Interviewer: The binder covers two helical stretches and nearby loop residues on a probable thymidylate kinase, a surface mixing hydrophobic and charged side chains.

The target sequence is MGTGRLIVFEGPDHVGRSTHAEALRQKLEANGVPVIITGLARSEILGDLIKSGNKDIHDFGPKTRALLYATDLMDQIENIIKPSIDAGFVVIADRYIFTPMIRESLRGVDTDWSMNLYANAPNPDLTILLKSGPRRLLQRVIYSGNVGTLSRFESGMDLGFSTIPTVSFLEYQSKLKDAFDRFAEERGFLSISTSKSKPEVSGKIWDEVFPIVKDLIFNDS

The 64-residue starting minibinder is MTIDELVEEAKEKVEGEEDAPLNVIVYALQYLWENAESMEDPDWAQEELKEKYPDLYKYYEKYD

Folding the sequences together gives this model.
Amino acid sequence: MGTGRLIVFEGPDHVGRSTHAEALRQKLEANGVPVIITGLARSEILGDLIKSGNKDIHDFGPKTRALLYATDLMDQIENIIKPSIDAGFVVIADRYIFTPMIRESLRGVDTDWSMNLYANAPNPDLTILLKSGPRRLLQRVIYSGNVGTLSRFESGMDLGFSTIPTVSFLEYQSKLKDAFDRFAEERGFLSISTSKSKPEVSGKIWDEVFPIVKDLIFNDS
Amino acid sequence: MTIDELVEEAKEKVEGEEDAPLNVIVYALQYLWENAESMEDPDWAQEELKEKYPDLYKYYEKYD
Repeated sequence: MGTGRLIVFEGPDHVGRSTHAEALRQKLEANGVPVIITGLARSEILGDLIKSGNKDIHDFGPKTRALLYATDLMDQIENIIKPSIDAGFVVIADRYIFTPMIRESLRGVDTDWSMNLYANAPNPDLTILLKSGPRRLLQRVIYSGNVGTLSRFESGMDLGFSTIPTVSFLEYQSKLKDAFDRFAEERGFLSISTSKSKPEVSGKIWDEVFPIVKDLIFNDS
Repeated sequence: MTIDELVEEAKEKVEGEEDAPLNVIVYALQYLWENAESMEDPDWAQEELKEKYPDLYKYYEKYD
């Protein structure tokens, strides 16, 4: 059995990232490939602190937040991601090193500094950027009844766009889209629009993933 | 409630906030979307908003 793969989903909140990561997991498992899904703030040492502490992590300074997410991710890399790849698993990362780096870049953190925190992180075999425009993301938030759960950080209110969360969210998502697009060009991410139906998007994802994982599907039969 | 009444309510609700056209149109759209299940034709209401207030609506349309 050969080594596994690391497949990364990146993208803004509400783009359907987790839904497509789970759909890919189910497709791989149906083909006999063992899969583990990871994500931000899931480390044993820091995950609970990052998600729910006495103090909202999103109120911390940008470099403090960057170090906390890096600590969380490096713990997962050492204890889950690398061992699972070595054991022949496909690891699906529902966000990876790029989300925290990109979000803090909008807040003034130098991206070279952030990249050095992750110098020993495994390179993904594929990074998929799921894209949607800010208007569509706002509609999803409002239609799903989730406006009341938008944090100040998720809506970018810490950046001073607006005192109205939905307006701030629209501005912030526009800036975030531009930053993700720049990273995608520099790093060779595969960009996929989620404007089409879920089956169409899942089909496009599979078409790009299959060549990367086919040895894992057919190697033992 | 008519589209003109909605826009006037939006202007009142965002008065004293930051400058105003984007806030007004987003407030109005949010109201329509939050109430879509209780409306017979929310798509027509949104299209009427766009037709009657295109100068406001353009501030929203810039976010593609």

How should we read the comparisons?

Designer: Every structure and binding effect here is a computed prediction, not a measurement. Each step is compared with the parent sequence, the best design so far.

Interviewer: What does Y63W do in the binder's fourth helix?

Designer: Predicted binding is weaker. Tyr63 lies against target Pro134, Leu170, Glu171 and Ser174, with a hydrogen bond to Glu171 and a backbone one to Arg135. Tryptophan leaves the binder without a reliable placement, so I can only infer that its bulkier ring, lacking a hydroxyl, fits poorly.

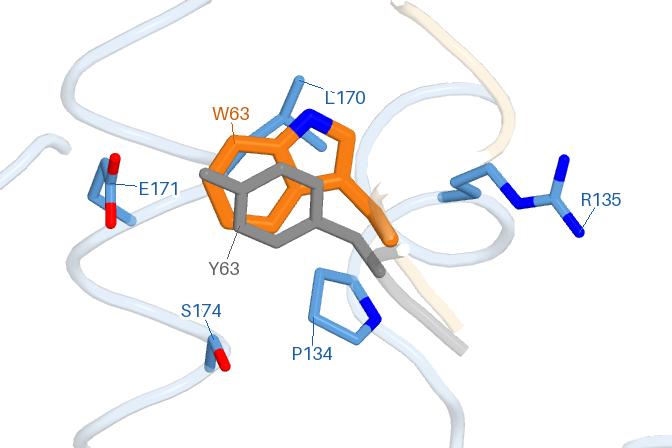
Y63W near target Pro134, Arg135, Leu170, Glu171 and Ser174, with the old side chain gray, the new one orange and target residues blue. Each close-up shows one of several predicted models, with close polar atoms joined by dashes; the text goes by what most predictions agree on, which may be fewer bonds.

Interviewer: And Q46T/Y60V, in the third and fourth helices?

Designer: The pair scores above the parent sequence and is carried forward. Gln46 only grazes target Gln139, whereas Thr46 hydrogen-bonds to it and rests against Arg135. Val60 largely gives up the tyrosine's packing on target Arg135 and Leu170. Other contacts shift too: binder Trp33 trades target Tyr143 for Arg135, and binder Gln30 loses its hydrogen bond to Thr166. Neither replacement can take the credit alone.

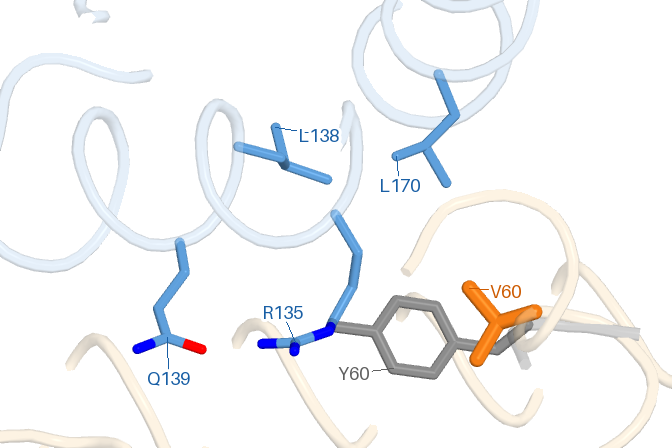
Y60V near target Arg135, Leu138, Gln139 and Leu170.

Interviewer: What happens with T46M?

Designer: Predicted binding is much weaker. Methionine still touches target Arg135 but loses the hydrogen bond to Gln139. Binder Pro42 also leaves target Gln139 and Tyr143, and binder Tyr57 loses its bond to Arg135. A long, nonpolar side chain may unsettle this polar patch.

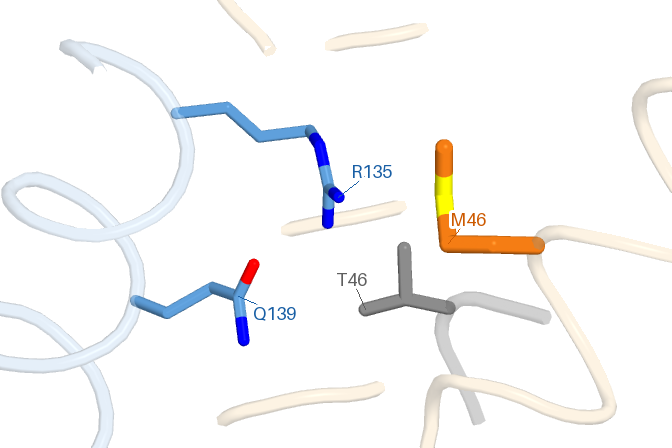
T46M beside target Arg135 and Gln139.

Interviewer: How about D43A, in the third helix?

Designer: It scores far below the parent sequence. Asp43 forms a salt bridge with target Arg136 and a hydrogen bond with Gln139. Alanine keeps neither, and binder Pro42 slips off Gln139. The carboxylate probably anchors this helix.

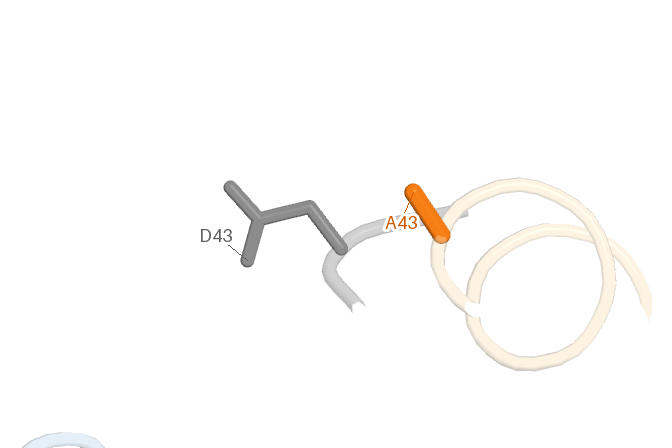
D43A, with the old binder laid onto the new pose and no target residue close enough to draw.

Interviewer: And the loop replacement E37L?

Designer: Binding is predicted to be weaker. Glu37 merely brushes target Tyr143, and leucine finds no lasting contact. The contacts don't explain the drop.

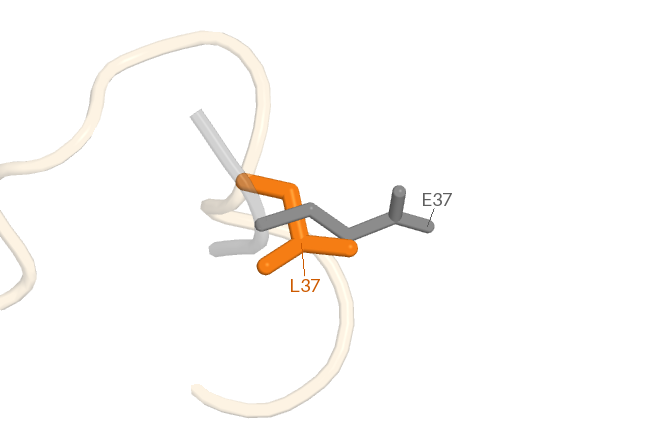
E37L, with no target residue near enough to show.

Interviewer: What about V60L/Y63S?

Designer: That falls far below the parent sequence. Val60 scarcely meets the target, while serine cannot reproduce the broad packing of Tyr63 around target Pro134 and Leu170. Losing the ring is a plausible cause, but the replacements come together and the variant has no dependable pose.

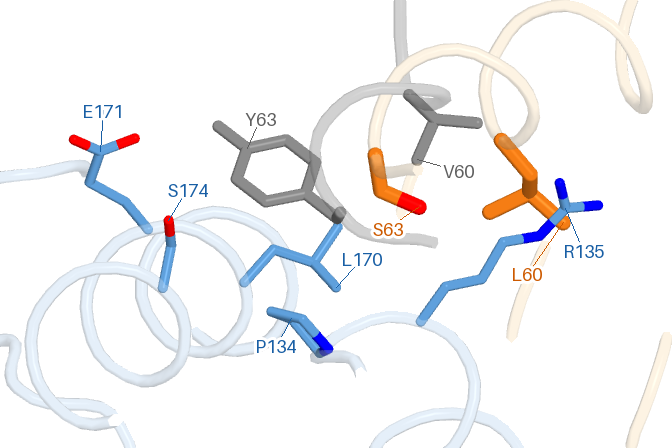
V60L/Y63S near target Pro134, Arg135, Leu170, Glu171 and Ser174.

Interviewer: How does Q30I/T46I fare?

Designer: Modelled binding is much weaker. In the second helix, Ile30 keeps the glutamine's contact with target Ile142 and adds Thr166, but Ile46 loses the threonine's hold on Arg135 and Gln139. Binder Pro42's packing and Asp43's salt bridge go too. The resemblance to T46M points toward position 46, though this step doesn't isolate it.

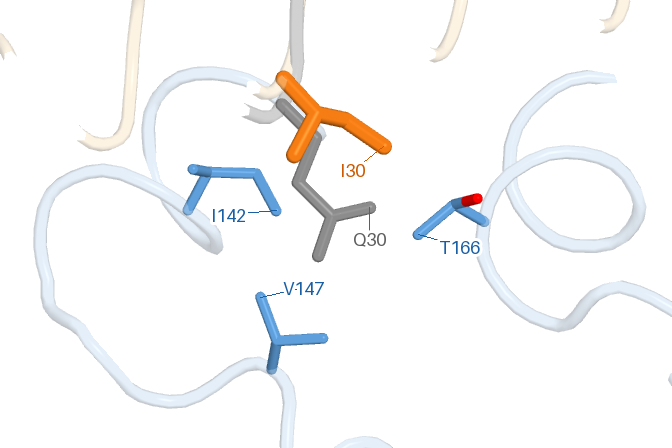
Q30I near target Ile142, Val147 and Thr166.

Interviewer: And D64Y, at the binder's C-terminus?

Designer: It scores far below the parent sequence. Asp64 makes a salt bridge with target Arg135, which neutral tyrosine cannot do. That charge pairing likely matters, although the variant's placement is too uncertain to show new contacts.

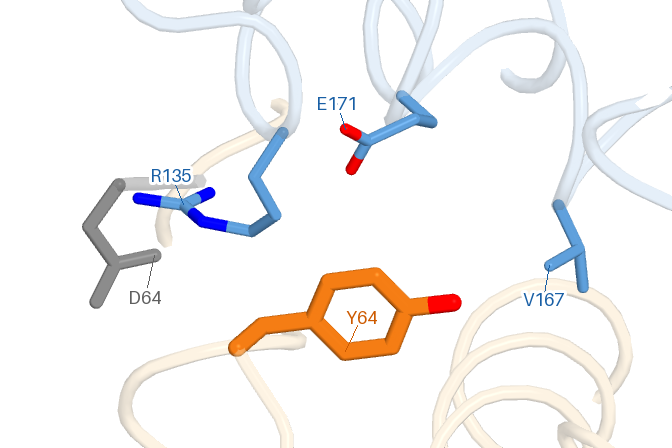
D64Y laid onto the earlier design's pose, near target Arg135, Val167 and Glu171.

Interviewer: What comes of A36M/E40F?

Designer: Predicted binding is about the same, so the parent sequence stays. Loop residue 36 sits against target Tyr143 as alanine or methionine, and residue 40, in the third helix, only skims that ring either way. The extra hydrophobic bulk finds no new partner.

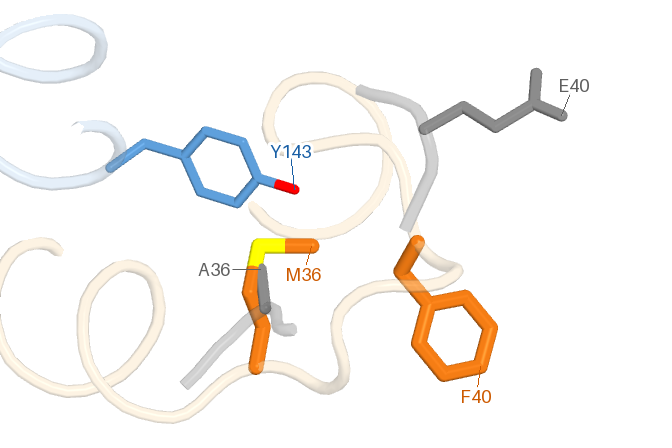
A36M/E40F beside target Tyr143.

Interviewer: And V14Y, in the first helix?

Designer: Predicted binding is stronger, and Tyr14 joins the parent sequence. Valine has no persistent contact with the target, while tyrosine reaches Ile164 in a target loop. Covering that hydrophobic side chain probably supplies the gain.

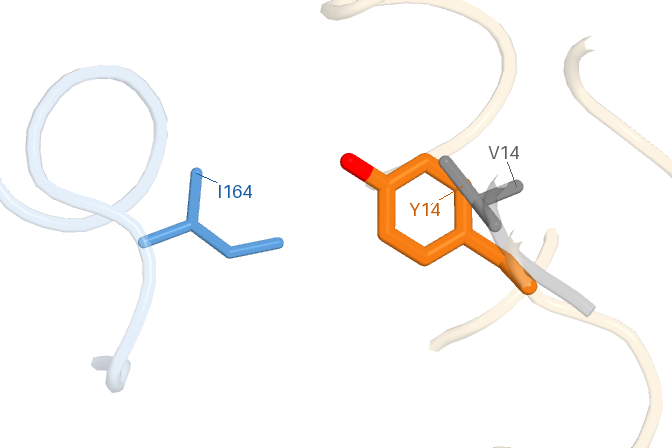
V14Y beside target Ile164.

Interviewer: What does P42A do in the third helix?

Designer: It scores above the parent sequence and is kept. Proline touches target Gln139 and Tyr143. Alanine retains only Gln139, but binder Met39 now settles against target Gln139, Arg140 and Tyr143. Removing the rigid proline may let the helix reseat. That apparently outweighs losing binder Glu40's backbone hydrogen bond to Tyr143 and binder Thr46's contacts with Arg135 and Gln139.

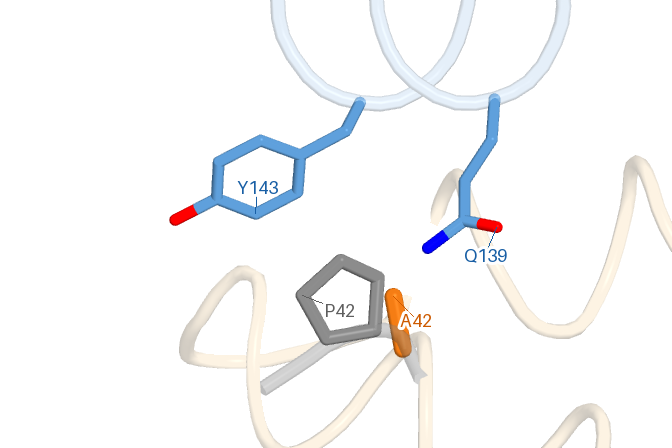
P42A beside target Gln139 and Tyr143.

Interviewer: How about Q30T?

Designer: It scores about level and isn't adopted. Glutamine and threonine both lean on target Ile142, so the shorter side chain seems sufficient.

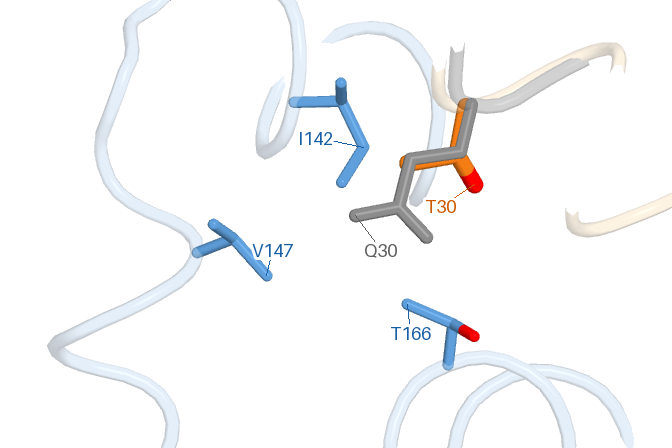
Q30T near target Ile142, Val147 and Thr166.

Interviewer: And Y59K, in the fourth helix?

Designer: Predicted binding hardly moves, and Tyr59 stays. Neither residue steadily engages the target, which may be why the added charge is tolerated.

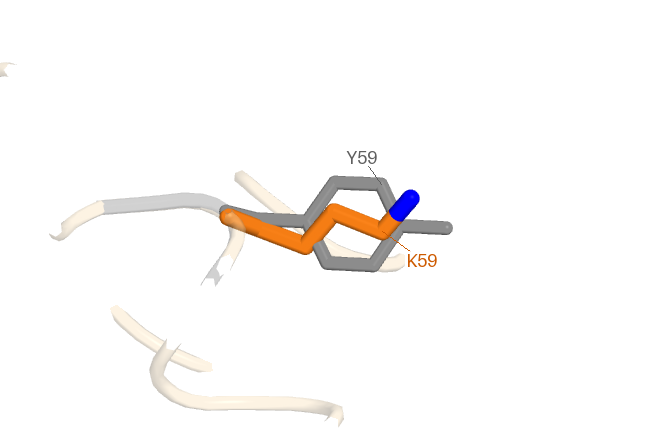
Y59K, with no target residue within drawing range.

Interviewer: What happens with Y14R?

Designer: The variant roughly ties with the parent sequence, which keeps tyrosine. Arginine also lies against target Ile164, presumably through the hydrocarbon part of its side chain. Taken with valine, this suggests that reach matters more here than an aromatic ring.

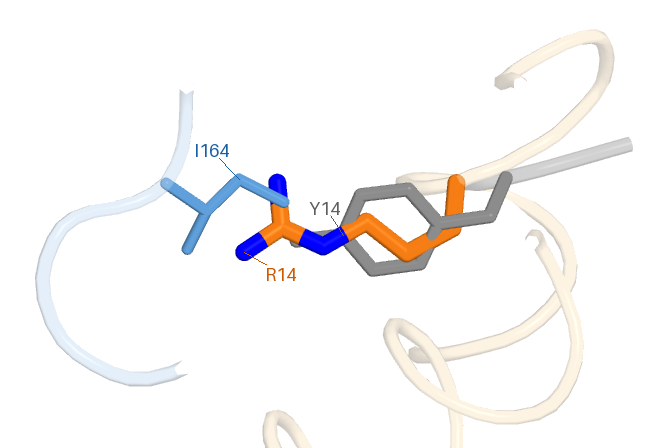
Y14R beside target Ile164.

Interviewer: And W33S, in the second helix?

Designer: Expected binding is weaker. Trp33 spans target Arg135, Leu138, Gln139 and Ile142. Serine touches only Gln139 and Ile142, hydrogen-bonding to the former. Binder Leu29 and Tyr57 gain packing on target Arg135, and binder Thr46 regains its bond to Gln139 as Asp43 loses its own. These adjustments seem unable to replace the large ring's coverage.

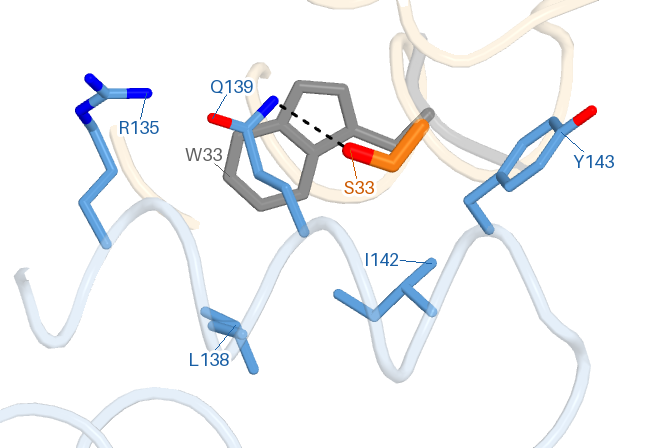
W33S near target Arg135, Leu138, Gln139, Ile142 and Tyr143.

Interviewer: What about E15K, in the loop after the first helix?

Designer: Modelled binding is essentially unchanged, and the replacement is left out. Neither glutamate nor lysine holds a target contact, consistent with the charge reversal mattering little.

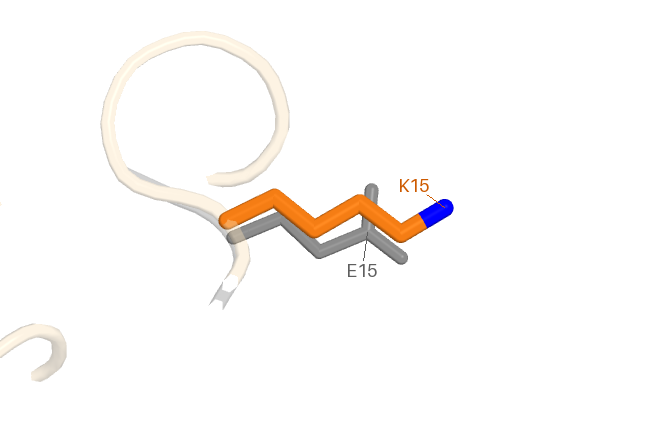
E15K, with no target residue close enough to appear.

Interviewer: How does D43Q/Y63M fare?

Designer: Predicted binding is far weaker. Glutamine lacks the charge that pairs Asp43 with target Arg136, and methionine lacks the ring and hydroxyl that Tyr63 presents near target Leu170 and Glu171. No trustworthy pose emerges, and the two effects can't be separated.

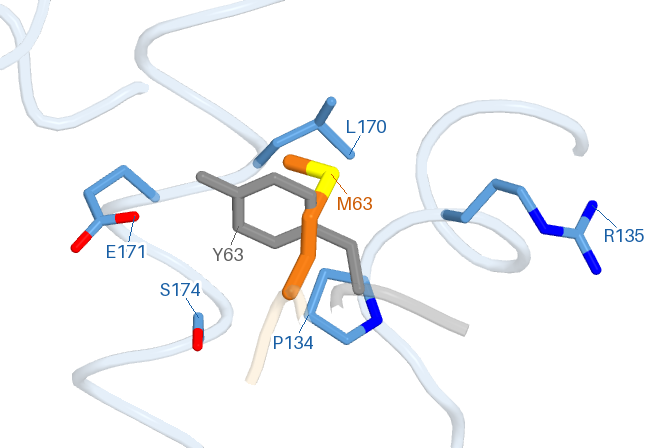
Y63M laid onto the earlier design's pose, near target Pro134, Arg135, Leu170, Glu171 and Ser174.

Interviewer: Which design ranks highest overall?

Designer: The one carrying V14Y/P42A/Q46T/Y60V. It scores far above the start, and its interface is predicted with confidence.

Its sequence is MTIDELVEEAKEKYEGEEDAPLNVIVYALQYLWENAESMEDADWATEELKEKYPDLYKYVEKYD

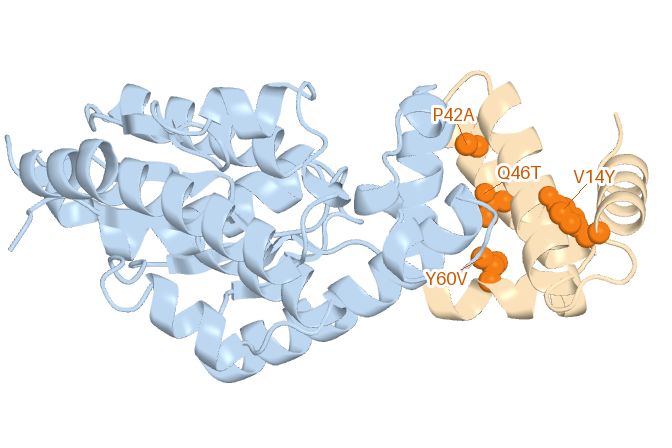
The final complex, with the target pale blue, the binder pale orange and side chains that differ from the start as orange spheres.

Interviewer: So what does this target want from a binder?

Designer: The predictions favor two aromatic anchors: Trp33 across target Leu138, Gln139 and Ile142, and Tyr63 against target Pro134, Leu170 and Glu171. They also favor aspartates at binder positions 43 and 64, facing target Arg136 and Arg135 respectively.

Around those, they favor a long side chain at 14 to reach target Ile164, and alanine over proline at 42, with binder Met39 lying against target Tyr143. Thr46 and Val60 are supported as a pair. Binder Leu22 and Val26 cover target Val167, though no step varies them, while positions 15, 30, 36, 40 and 59 show some tolerance.

The changes to avoid, by these predictions, are shrinking Trp33 to serine, replacing Tyr63 even with a larger ring, removing either anchoring negative charge, and putting a bulky hydrophobic residue at 46 or leucine at 37.